Biochemist: The target is a bacterial DUF2442 domain-containing protein, or possibly one domain of it, and the binder is an antibody Fv, numbered sequentially along each chain.

Target: MNPRVISVEAIKDHTLKLSFENNETRLFDVSPFLEKGIFKELQDYNYFKRVSVAFGSVEWPHEQDFSNDTLYLLSTSLDS

Starting design: VH: EVQLVESGGGLVKPGGSLKLSCAASGFNFRIYFMSWVRQSPEKRLEWVATIVPLMDFTYYPDSVKGRFTISRDNAKNTLYLQMSSLRSDDTAIYYCTRGQNPITSMAYWGQGTILTVSS VL: DIVVTQSPKFMSTSAGDRVSITCKARQDVSSYLNWYQQKPGQSPKLLIYRASNRYTGVPDRFTGSGSGTDFTLTISSVQSEDVADYFCQQRKYSRMTFGAGTKLELK

Predicted starting complex, target first:
Amino acid sequence: MNPRVISVEAIKDHTLKLSFENNETRLFDVSPFLEKGIFKELQDYNYFKRVSVAFGSVEWPHEQDFSNDTLYLLSTSLDS
Amino acid sequence: EVQLVESGGGLVKPGGSLKLSCAASGFNFRIYFMSWVRQSPEKRLEWVATIVPLMDFTYYPDSVKGRFTISRDNAKNTLYLQMSSLRSDDTAIYYCTRGQNPITSMAYWGQGTILTVSS
Amino acid sequence: DIVVTQSPKFMSTSAGDRVSITCKARQDVSSYLNWYQQKPGQSPKLLIYRASNRYTGVPDRFTGSGSGTDFTLTISSVQSEDVADYFCQQRKYSRMTFGAGTKLELK
Repeated sequence: MNPRVISVEAIKDHTLKLSFENNETRLFDVSPFLEKGIFKELQDYNYFKRVSVAFGSVEWPHEQDFSNDTLYLLSTSLDS
Repeated sequence: EVQLVESGGGLVKPGGSLKLSCAASGFNFRIYFMSWVRQSPEKRLEWVATIVPLMDFTYYPDSVKGRFTISRDNAKNTLYLQMSSLRSDDTAIYYCTRGQNPITSMAYWGQGTILTVSS
Repeated sequence: DIVVTQSPKFMSTSAGDRVSITCKARQDVSSYLNWYQQKPGQSPKLLIYRASNRYTGVPDRFTGSGSGTDFTLTISSVQSEDVADYFCQQRKYSRMTFGAGTKLELK
């Protein structure tokens, strides 16, 4: 089972900096998803930065979210 | 070592169909964005399809949307491109590509397979 | 789609020279611009990702710079093995586009 997200920060270039319960910090690039459906709203950075942790993952106020597996498996380690 | 090997190219008449394959090895295939990029006889590069891992989203430029379908078989570590309604301007070398990490730049390219669409 | 315009189309230079290739996007692509090298008879190879990061094994003489709409690939001292076509590629969202390419030759 993949580790849960315990904190999230929106940084430049539509990227999320994620801290996981196993003490990893990883970067998740949201930009490839920004042309699909409800994710189009995330193109506005003022809205994008309103991300928060929810249920071991992340969500935005209008219910955009990603699964915990997507966040962990498609992110990259900060050290690389 | 990462390897991508395309196959299935050939000569097809306008209006015809062809399915390309890309055999992948040396990495965890199921978690990577995979794409097809073509190169025309004039050496122009054009992205033609991407499939997102895990979520199965697919993306296409308008030039091929509705005619091309990208798909993957994670059990066989194989990427596919089903092409239909082919036109002469689809003539190109078709490359299979993978990023250096799941979702960024195209770090790995196969050798390409040649599609020729001609009467 | 975001058009990217690459210049020059052809470049003839001497070994040891410093050369620059430019790529201009019609819209802001932040830092999501890559550079590829393609030698005759070979598949493209990644040189620079996210505007300025050298891919593994790429010599220090290759430098990428820029952000937003204007990007440059610089080769500080051209070697004979650098004879190739060079392509920029934007990837801001899901729809990627390539420049038309620059052919680098030695005199």

How does it sit?

Structural biologist: The heavy loops cover a largely hydrophobic patch around target Pro32, Phe33, Leu73 and Leu74. The light loops meet a more polar stretch, including target Asp13, Asp29 and Glu35. All the structures and outcomes here are computed predictions, untested by experiment.

Biochemist: The first trial is heavy Ile103 to Leu with light Tyr93 to Trp. The isoleucine rests on target Asp29 and Pro32, the tyrosine on Leu34, Glu35 and Gln43. Is binding gained or reduced?

Structural biologist: Neither; it's predicted to be about unchanged, so neither edit is kept. Leucine has the same neighbours, while the larger indole also reaches target His14, without evident net benefit.

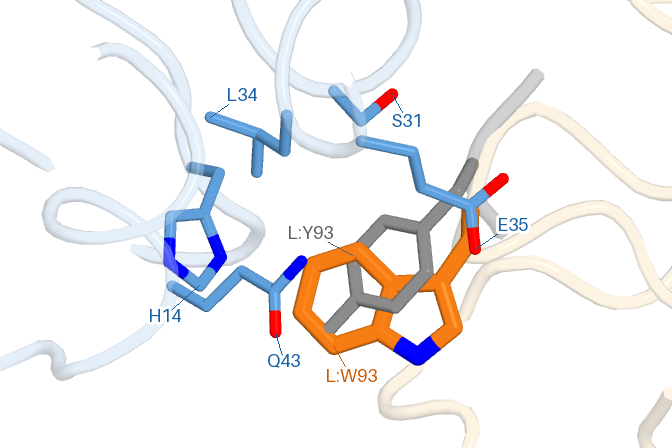
Light Tyr93 to Trp, with the old side chain gray, the new one orange, and target His14, Ser31, Leu34, Glu35 and Gln43 blue. Here and below, any dashes link polar atoms that lie close in one sampled model; only those that persist from model to model count as bonds in the text.

Biochemist: Now light Tyr93 to Trp comes with light Tyr32 to His. Tyr32 hydrogen-bonds to target Asp29 and the Asp13 backbone. Is this predicted to improve on the parent sequence?

Structural biologist: Yes, and both edits are carried forward. Histidine only grazes those aspartates, while tryptophan adds target His14 and Ser31 to its contacts. The smaller ring may let the light loops settle differently, but neither edit is isolated.

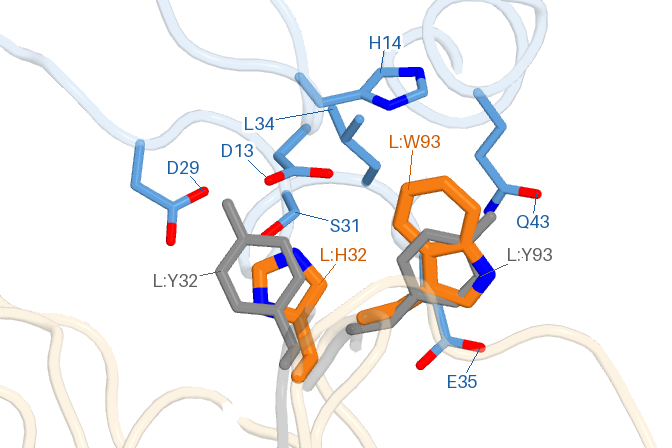
Light Tyr93 to Trp and Tyr32 to His, near target Asp13, His14, Asp29 and Leu34.

Biochemist: Heavy Ile31 lies against target Leu73, and light Arg91 forms a salt bridge with Asp29. Is heavy Ile31 to Phe with light Arg91 to Ser harmful or helpful?

Structural biologist: Very harmful, by prediction. Phenylalanine still meets Leu73, but serine makes no lasting contact. Leaving Asp29 without its positive partner is a plausible cause, though the bulkier ring could contribute.

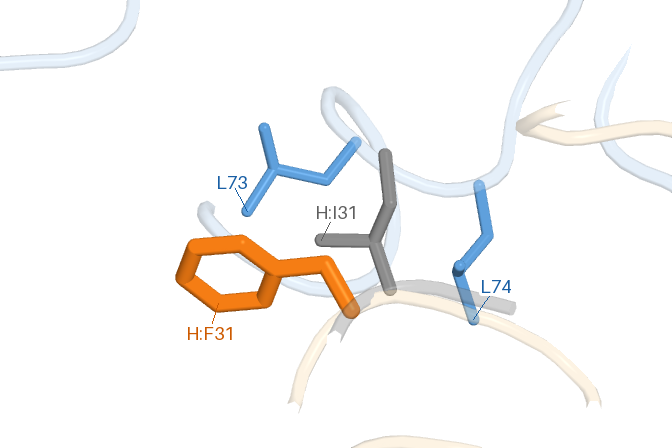
Heavy Ile31 to Phe, beside target Leu73 and Leu74.

Biochemist: Heavy Pro53 touches target Leu74, and the heavy Thr58 backbone hydrogen-bonds to Lys36. Can I order Pro53 to Ile with Thr58 to Phe without losing binding?

Structural biologist: No, predicted binding drops. The backbone bond survives, but isoleucine leaves Leu74, and heavy Met55 and Phe57 lose target Phe39. Proline's rigidity may help shape this loop.

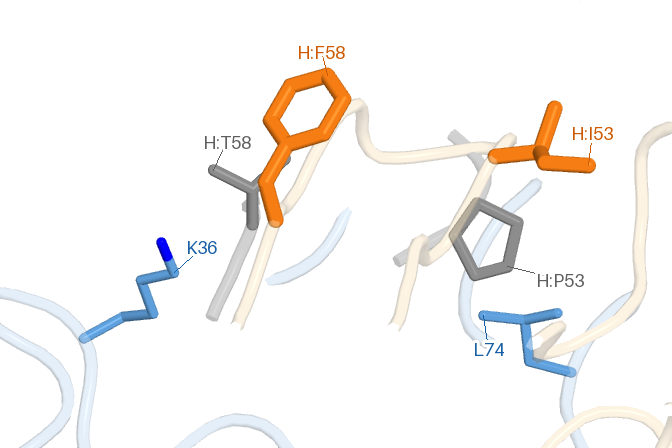
Heavy Thr58 to Phe and Pro53 to Ile, with target Lys36 and Leu74.

Biochemist: Good or bad for binding: heavy Arg30 to Met with light Trp93 to Leu? The arginine just brushes target Leu73; the tryptophan spans His14, Ser31, Leu34, Glu35 and Gln43.

Structural biologist: Very bad, as modelled. No reliable binding arrangement emerges, so there are no new contacts to read. Leucine may be too small to replace the indole, but the arginine could matter too.

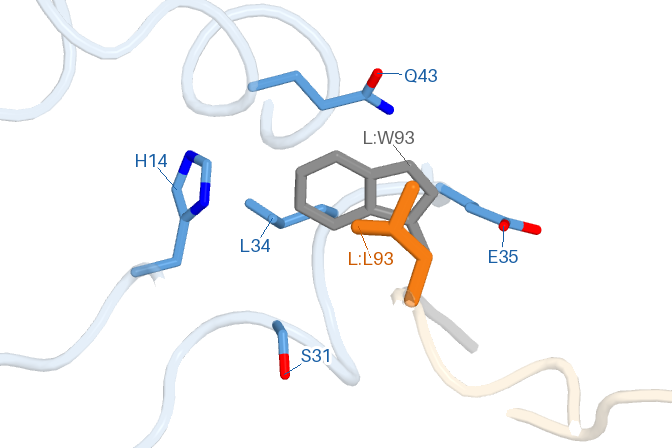
Light Trp93 to Leu, with target His14, Leu34, Glu35 and Gln43.

Biochemist: Heavy Leu54 nestles against target Thr70, Leu73 and Leu74. If we introduce heavy Leu54 to Arg with heavy Arg30 to Leu, should we expect improvement?

Structural biologist: No, expect a steep decline. Arg54 gains a salt bridge to target Asp69 but loses Thr70, and Leu30 has no stable contact. A charge beside the target's leucines may cost more than the bridge returns.

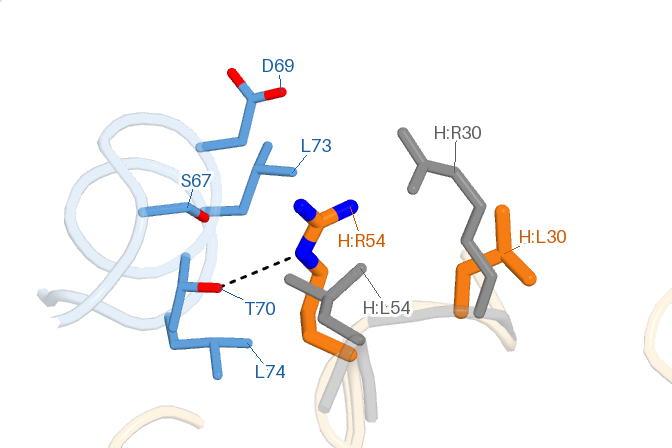
Heavy Leu54 to Arg and Arg30 to Leu, near target Asp69, Thr70, Leu73 and Leu74.

Biochemist: Light His32 skims target Asp13, Asp29 and Ser31; light Ser94 sits on Pro32 and hydrogen-bonds to it and Glu35. Is binding gained or reduced with His32 to Arg plus Ser94 to Arg?

Structural biologist: Sharply reduced in the prediction, which can't place the antibody with confidence. Arginines look attractive beside acidic residues, but these long side chains may not fit.

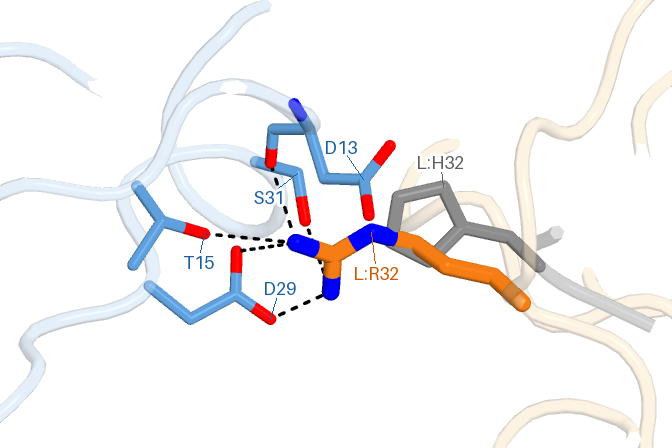
Light His32 to Arg, with target Asp13, Thr15, Asp29 and Ser31.

Biochemist: Next is light Ser94 to Asn with heavy Phe57 to Pro. That phenylalanine leans on target Lys36 and Phe39. Is the variant predicted to beat the parent sequence?

Structural biologist: No, it's a long step backward, again without a dependable complex. Proline removes the aromatic ring and restricts the backbone, while asparagine may crowd serine's site. Either could be responsible.

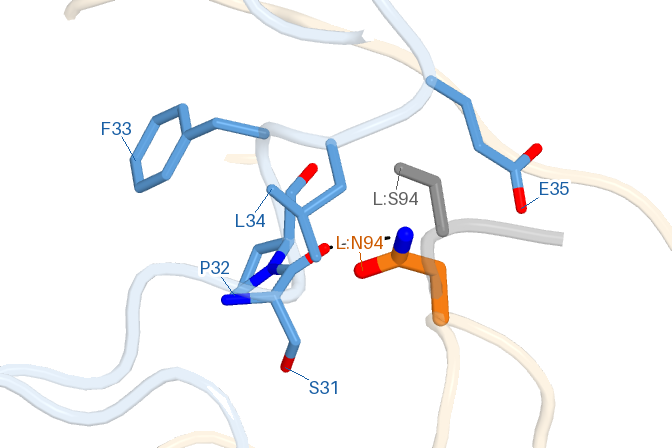
Light Ser94 to Asn, with target Ser31, Pro32 and Glu35.

Biochemist: Heavy Val52 touches target Phe33, while heavy Met106 has no regular target contact. Is Val52 to Ile with Met106 to Phe harmful or helpful?

Structural biologist: Helpful, the predictions say, and both join the parent sequence. Isoleucine's extra carbon reaches target Pro32, and light Ser30 gains a hydrogen bond to Asp13, although some heavy-chain contacts lapse. Phe106 stays off the target, so any contribution is presumably indirect.

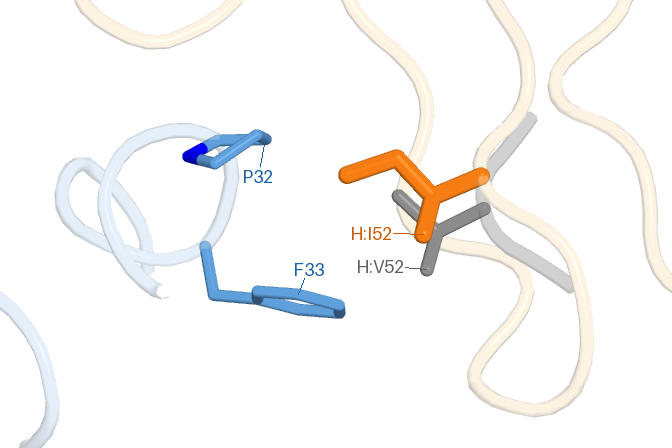
Heavy Val52 to Ile, beside target Pro32 and Phe33.

Biochemist: Heavy Met55 contacts target Phe33, Phe39 and Phe66, and heavy Ile103 contacts Pro32. Can I order Met55 to Phe with Ile103 to Leu without losing binding?

Structural biologist: Yes, predicted binding holds about steady, though the parent sequence stays. Phe55 trades target Phe39 for Thr70, and Leu103 merely grazes Asp29. The aromatic cluster seems to accept either hydrophobic side chain at heavy 55.

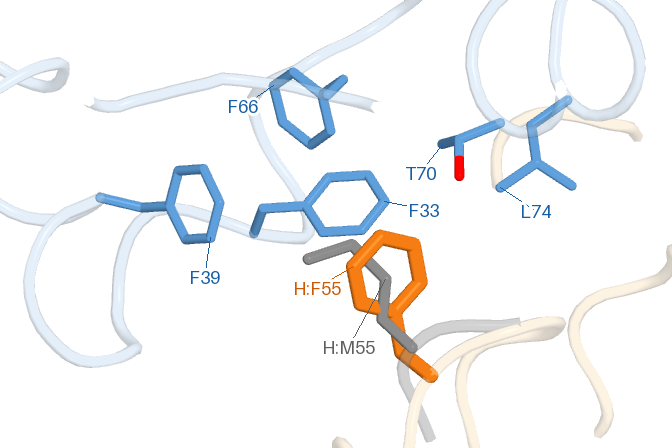
Heavy Met55 to Phe, among target Phe33, Phe39, Phe66 and Thr70.

Biochemist: Good or bad: heavy Ile103 to Leu with heavy Phe33 to Met? Both existing side chains rest on target Pro32.

Structural biologist: Good, as computed, and both are kept. Met33 has no persistent contact, but Leu103 now lies against target Phe28, Phe33 and Leu74, and heavy Pro102 regains Leu74. Leucine's earlier pairings are neutral, so removing the neighbouring ring may be what lets it settle here.

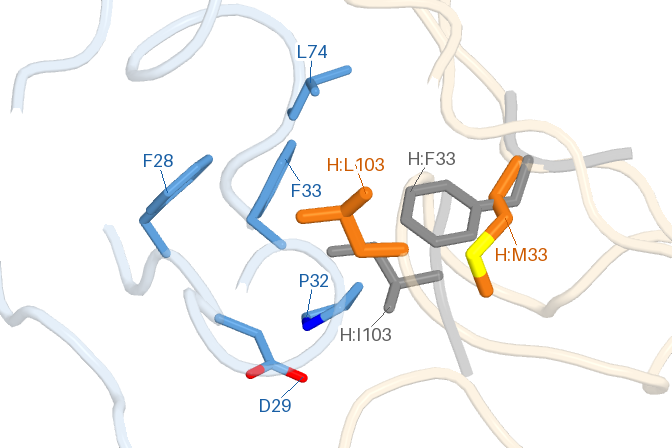
Heavy Ile103 to Leu and Phe33 to Met, near target Phe28, Pro32, Phe33 and Leu74.

Biochemist: Heavy Phe57 covers target Phe33, Lys36 and Phe39, and heavy Asn101 touches Thr76. With Phe57 to Ile and Asn101 to Gln, should we expect improvement?

Structural biologist: No, expect a decline. Glutamine keeps Thr76, and light Arg95 gains a salt bridge to Glu35, but isoleucine and heavy Met55 are both off target Phe39. That lost packing may explain it.

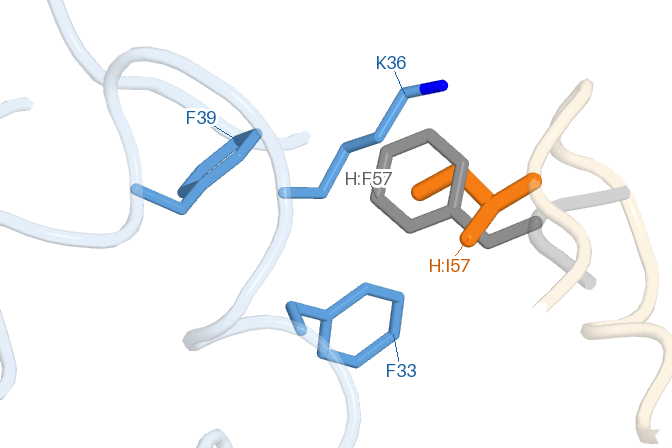
Heavy Phe57 to Ile, with target Phe33, Lys36 and Phe39.

Biochemist: Heavy Tyr59 hydrogen-bonds to the target Pro32 backbone and flanks Lys36, which heavy Thr58 also holds. Is binding gained or reduced with Thr58 to Ser plus Tyr59 to His?

Structural biologist: Reduced, according to the model. Both replacements keep those interactions, and only heavy Leu54 slips off target Thr70, so the contacts explain little.

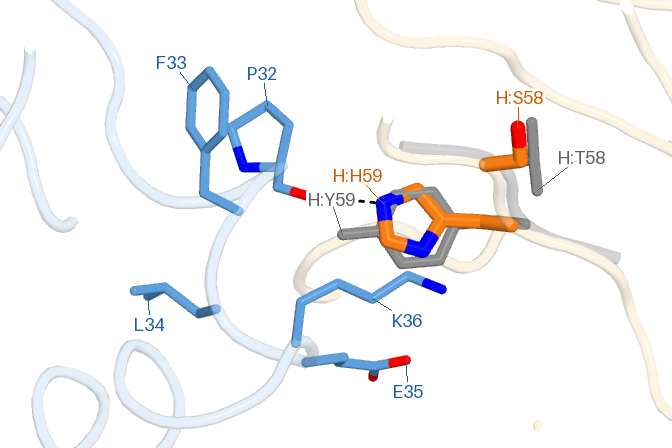
Heavy Tyr59 to His and Thr58 to Ser, near target Pro32 and Lys36.

Biochemist: Light Arg50 hardly reaches target Ser80, and light Ser94 sits on Pro32. Is Arg50 to Gln with Ser94 to Leu a predicted improvement?

Structural biologist: No, it's much worse. Glutamine has no firm contact. Leucine stays on Pro32, but light Arg91 loses its hydrogen bond to target Ser31, and light Trp93 loses His14. Every larger residue tried at light 94 accompanies a steep fall, suggesting limited room, though none is tried alone.

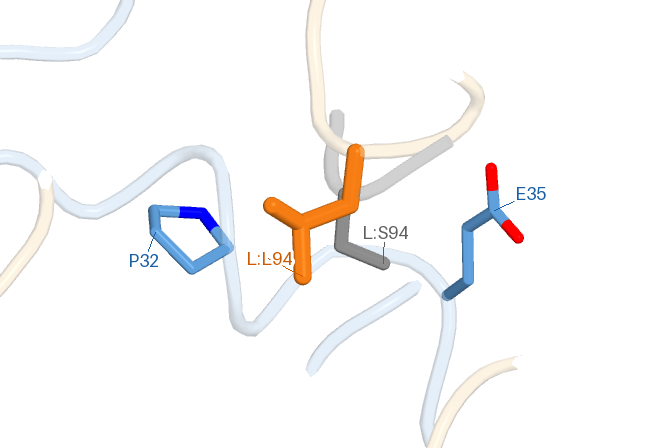
Light Ser94 to Leu, beside target Pro32 and Glu35.

Biochemist: Light Trp93 still stretches from target His14 to Gln43, and light Arg95 lies along Glu35. Is Trp93 to Arg with Arg95 to Asn harmful or helpful?

Structural biologist: Predicted to be severely harmful. Arg93 forms a salt bridge with Glu35 but gives up His14, Ser31 and Leu34, and Asn95 disengages. A charge pair probably can't replace broad aromatic packing.

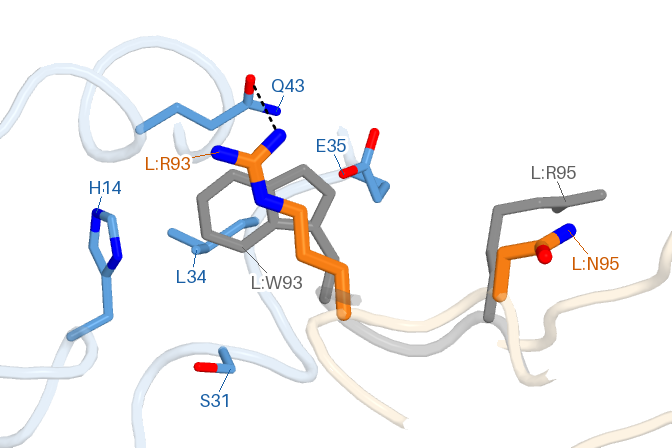
Light Trp93 to Arg and Arg95 to Asn, near target His14, Leu34, Glu35 and Gln43.

Biochemist: Can I order heavy Arg30 to Asn with heavy Leu54 to Ser without losing binding? Both existing residues meet target Leu73, the arginine only faintly.

Structural biologist: No, predicted binding plunges. Serine hydrogen-bonds to target Thr70 but abandons Leu73 and Leu74, and Asn30 makes no consistent contact. Heavy 54 seems to need a hydrophobic side chain, although both trials there also remove Arg30.

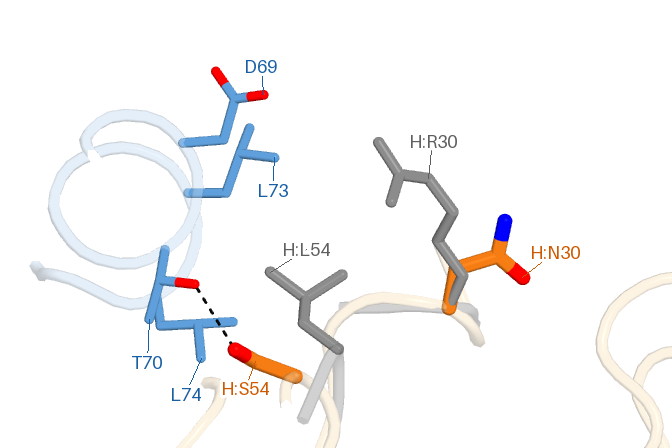
Heavy Leu54 to Ser and Arg30 to Asn, near target Thr70, Leu73 and Leu74.

Biochemist: Good or bad: heavy Ile31 to Met with heavy Phe57 to Tyr? The isoleucine touches target Leu73, the phenylalanine Phe33, Lys36 and Phe39.

Structural biologist: Bad, in the prediction. Methionine keeps Leu73, but tyrosine loses Phe39, as Ile57 does. Its hydroxyl may suit that nonpolar spot poorly.

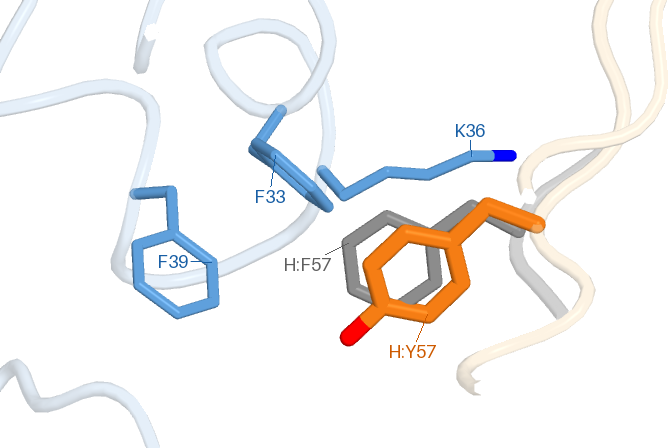
Heavy Phe57 to Tyr, with target Phe33, Lys36 and Phe39.

Biochemist: Which design is best overall?

Structural biologist: The one carrying heavy Phe33 to Met, Val52 to Ile, Ile103 to Leu and Met106 to Phe, with light Tyr32 to His and Tyr93 to Trp. It is predicted to be far better than the start, with a confidently modelled interface.

Final design: VH: EVQLVESGGGLVKPGGSLKLSCAASGFNFRIYMMSWVRQSPEKRLEWVATIIPLMDFTYYPDSVKGRFTISRDNAKNTLYLQMSSLRSDDTAIYYCTRGQNPLTSFAYWGQGTILTVSS VL: DIVVTQSPKFMSTSAGDRVSITCKARQDVSSHLNWYQQKPGQSPKLLIYRASNRYTGVPDRFTGSGSGTDFTLTISSVQSEDVADYFCQQRKWSRMTFGAGTKLELK

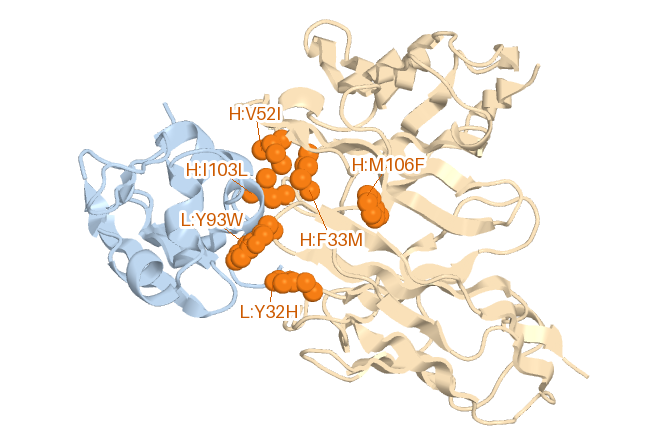
The whole final complex, with the target pale blue, the binder pale orange and side chains that differ from the start as orange spheres.

Biochemist: What does this target want from a binder?

Structural biologist: The predictions favor closely fitted hydrophobic side chains on the heavy loops: Pro53 and Leu54 against the target's Leu73–Leu74 patch, Ile52, Met55 and Phe57 against its phenylalanines, and Leu103 between those surfaces, paired with Met33. Heavy Thr58 and Tyr59 supply hydrogen bonds alongside. On the light chain, they favor a broad aromatic at 93 together with His32, a small residue at 94, and Arg91 opposite target Asp29.

They disfavor polar or charged residues at heavy 54, replacing heavy Phe57, enlarging light Ser94, and trading packing for a salt bridge. Heavy Arg30 is also safer kept, since every variant lacking it is predicted to be far worse. Because the edits come in pairs, each single-position preference remains an inference.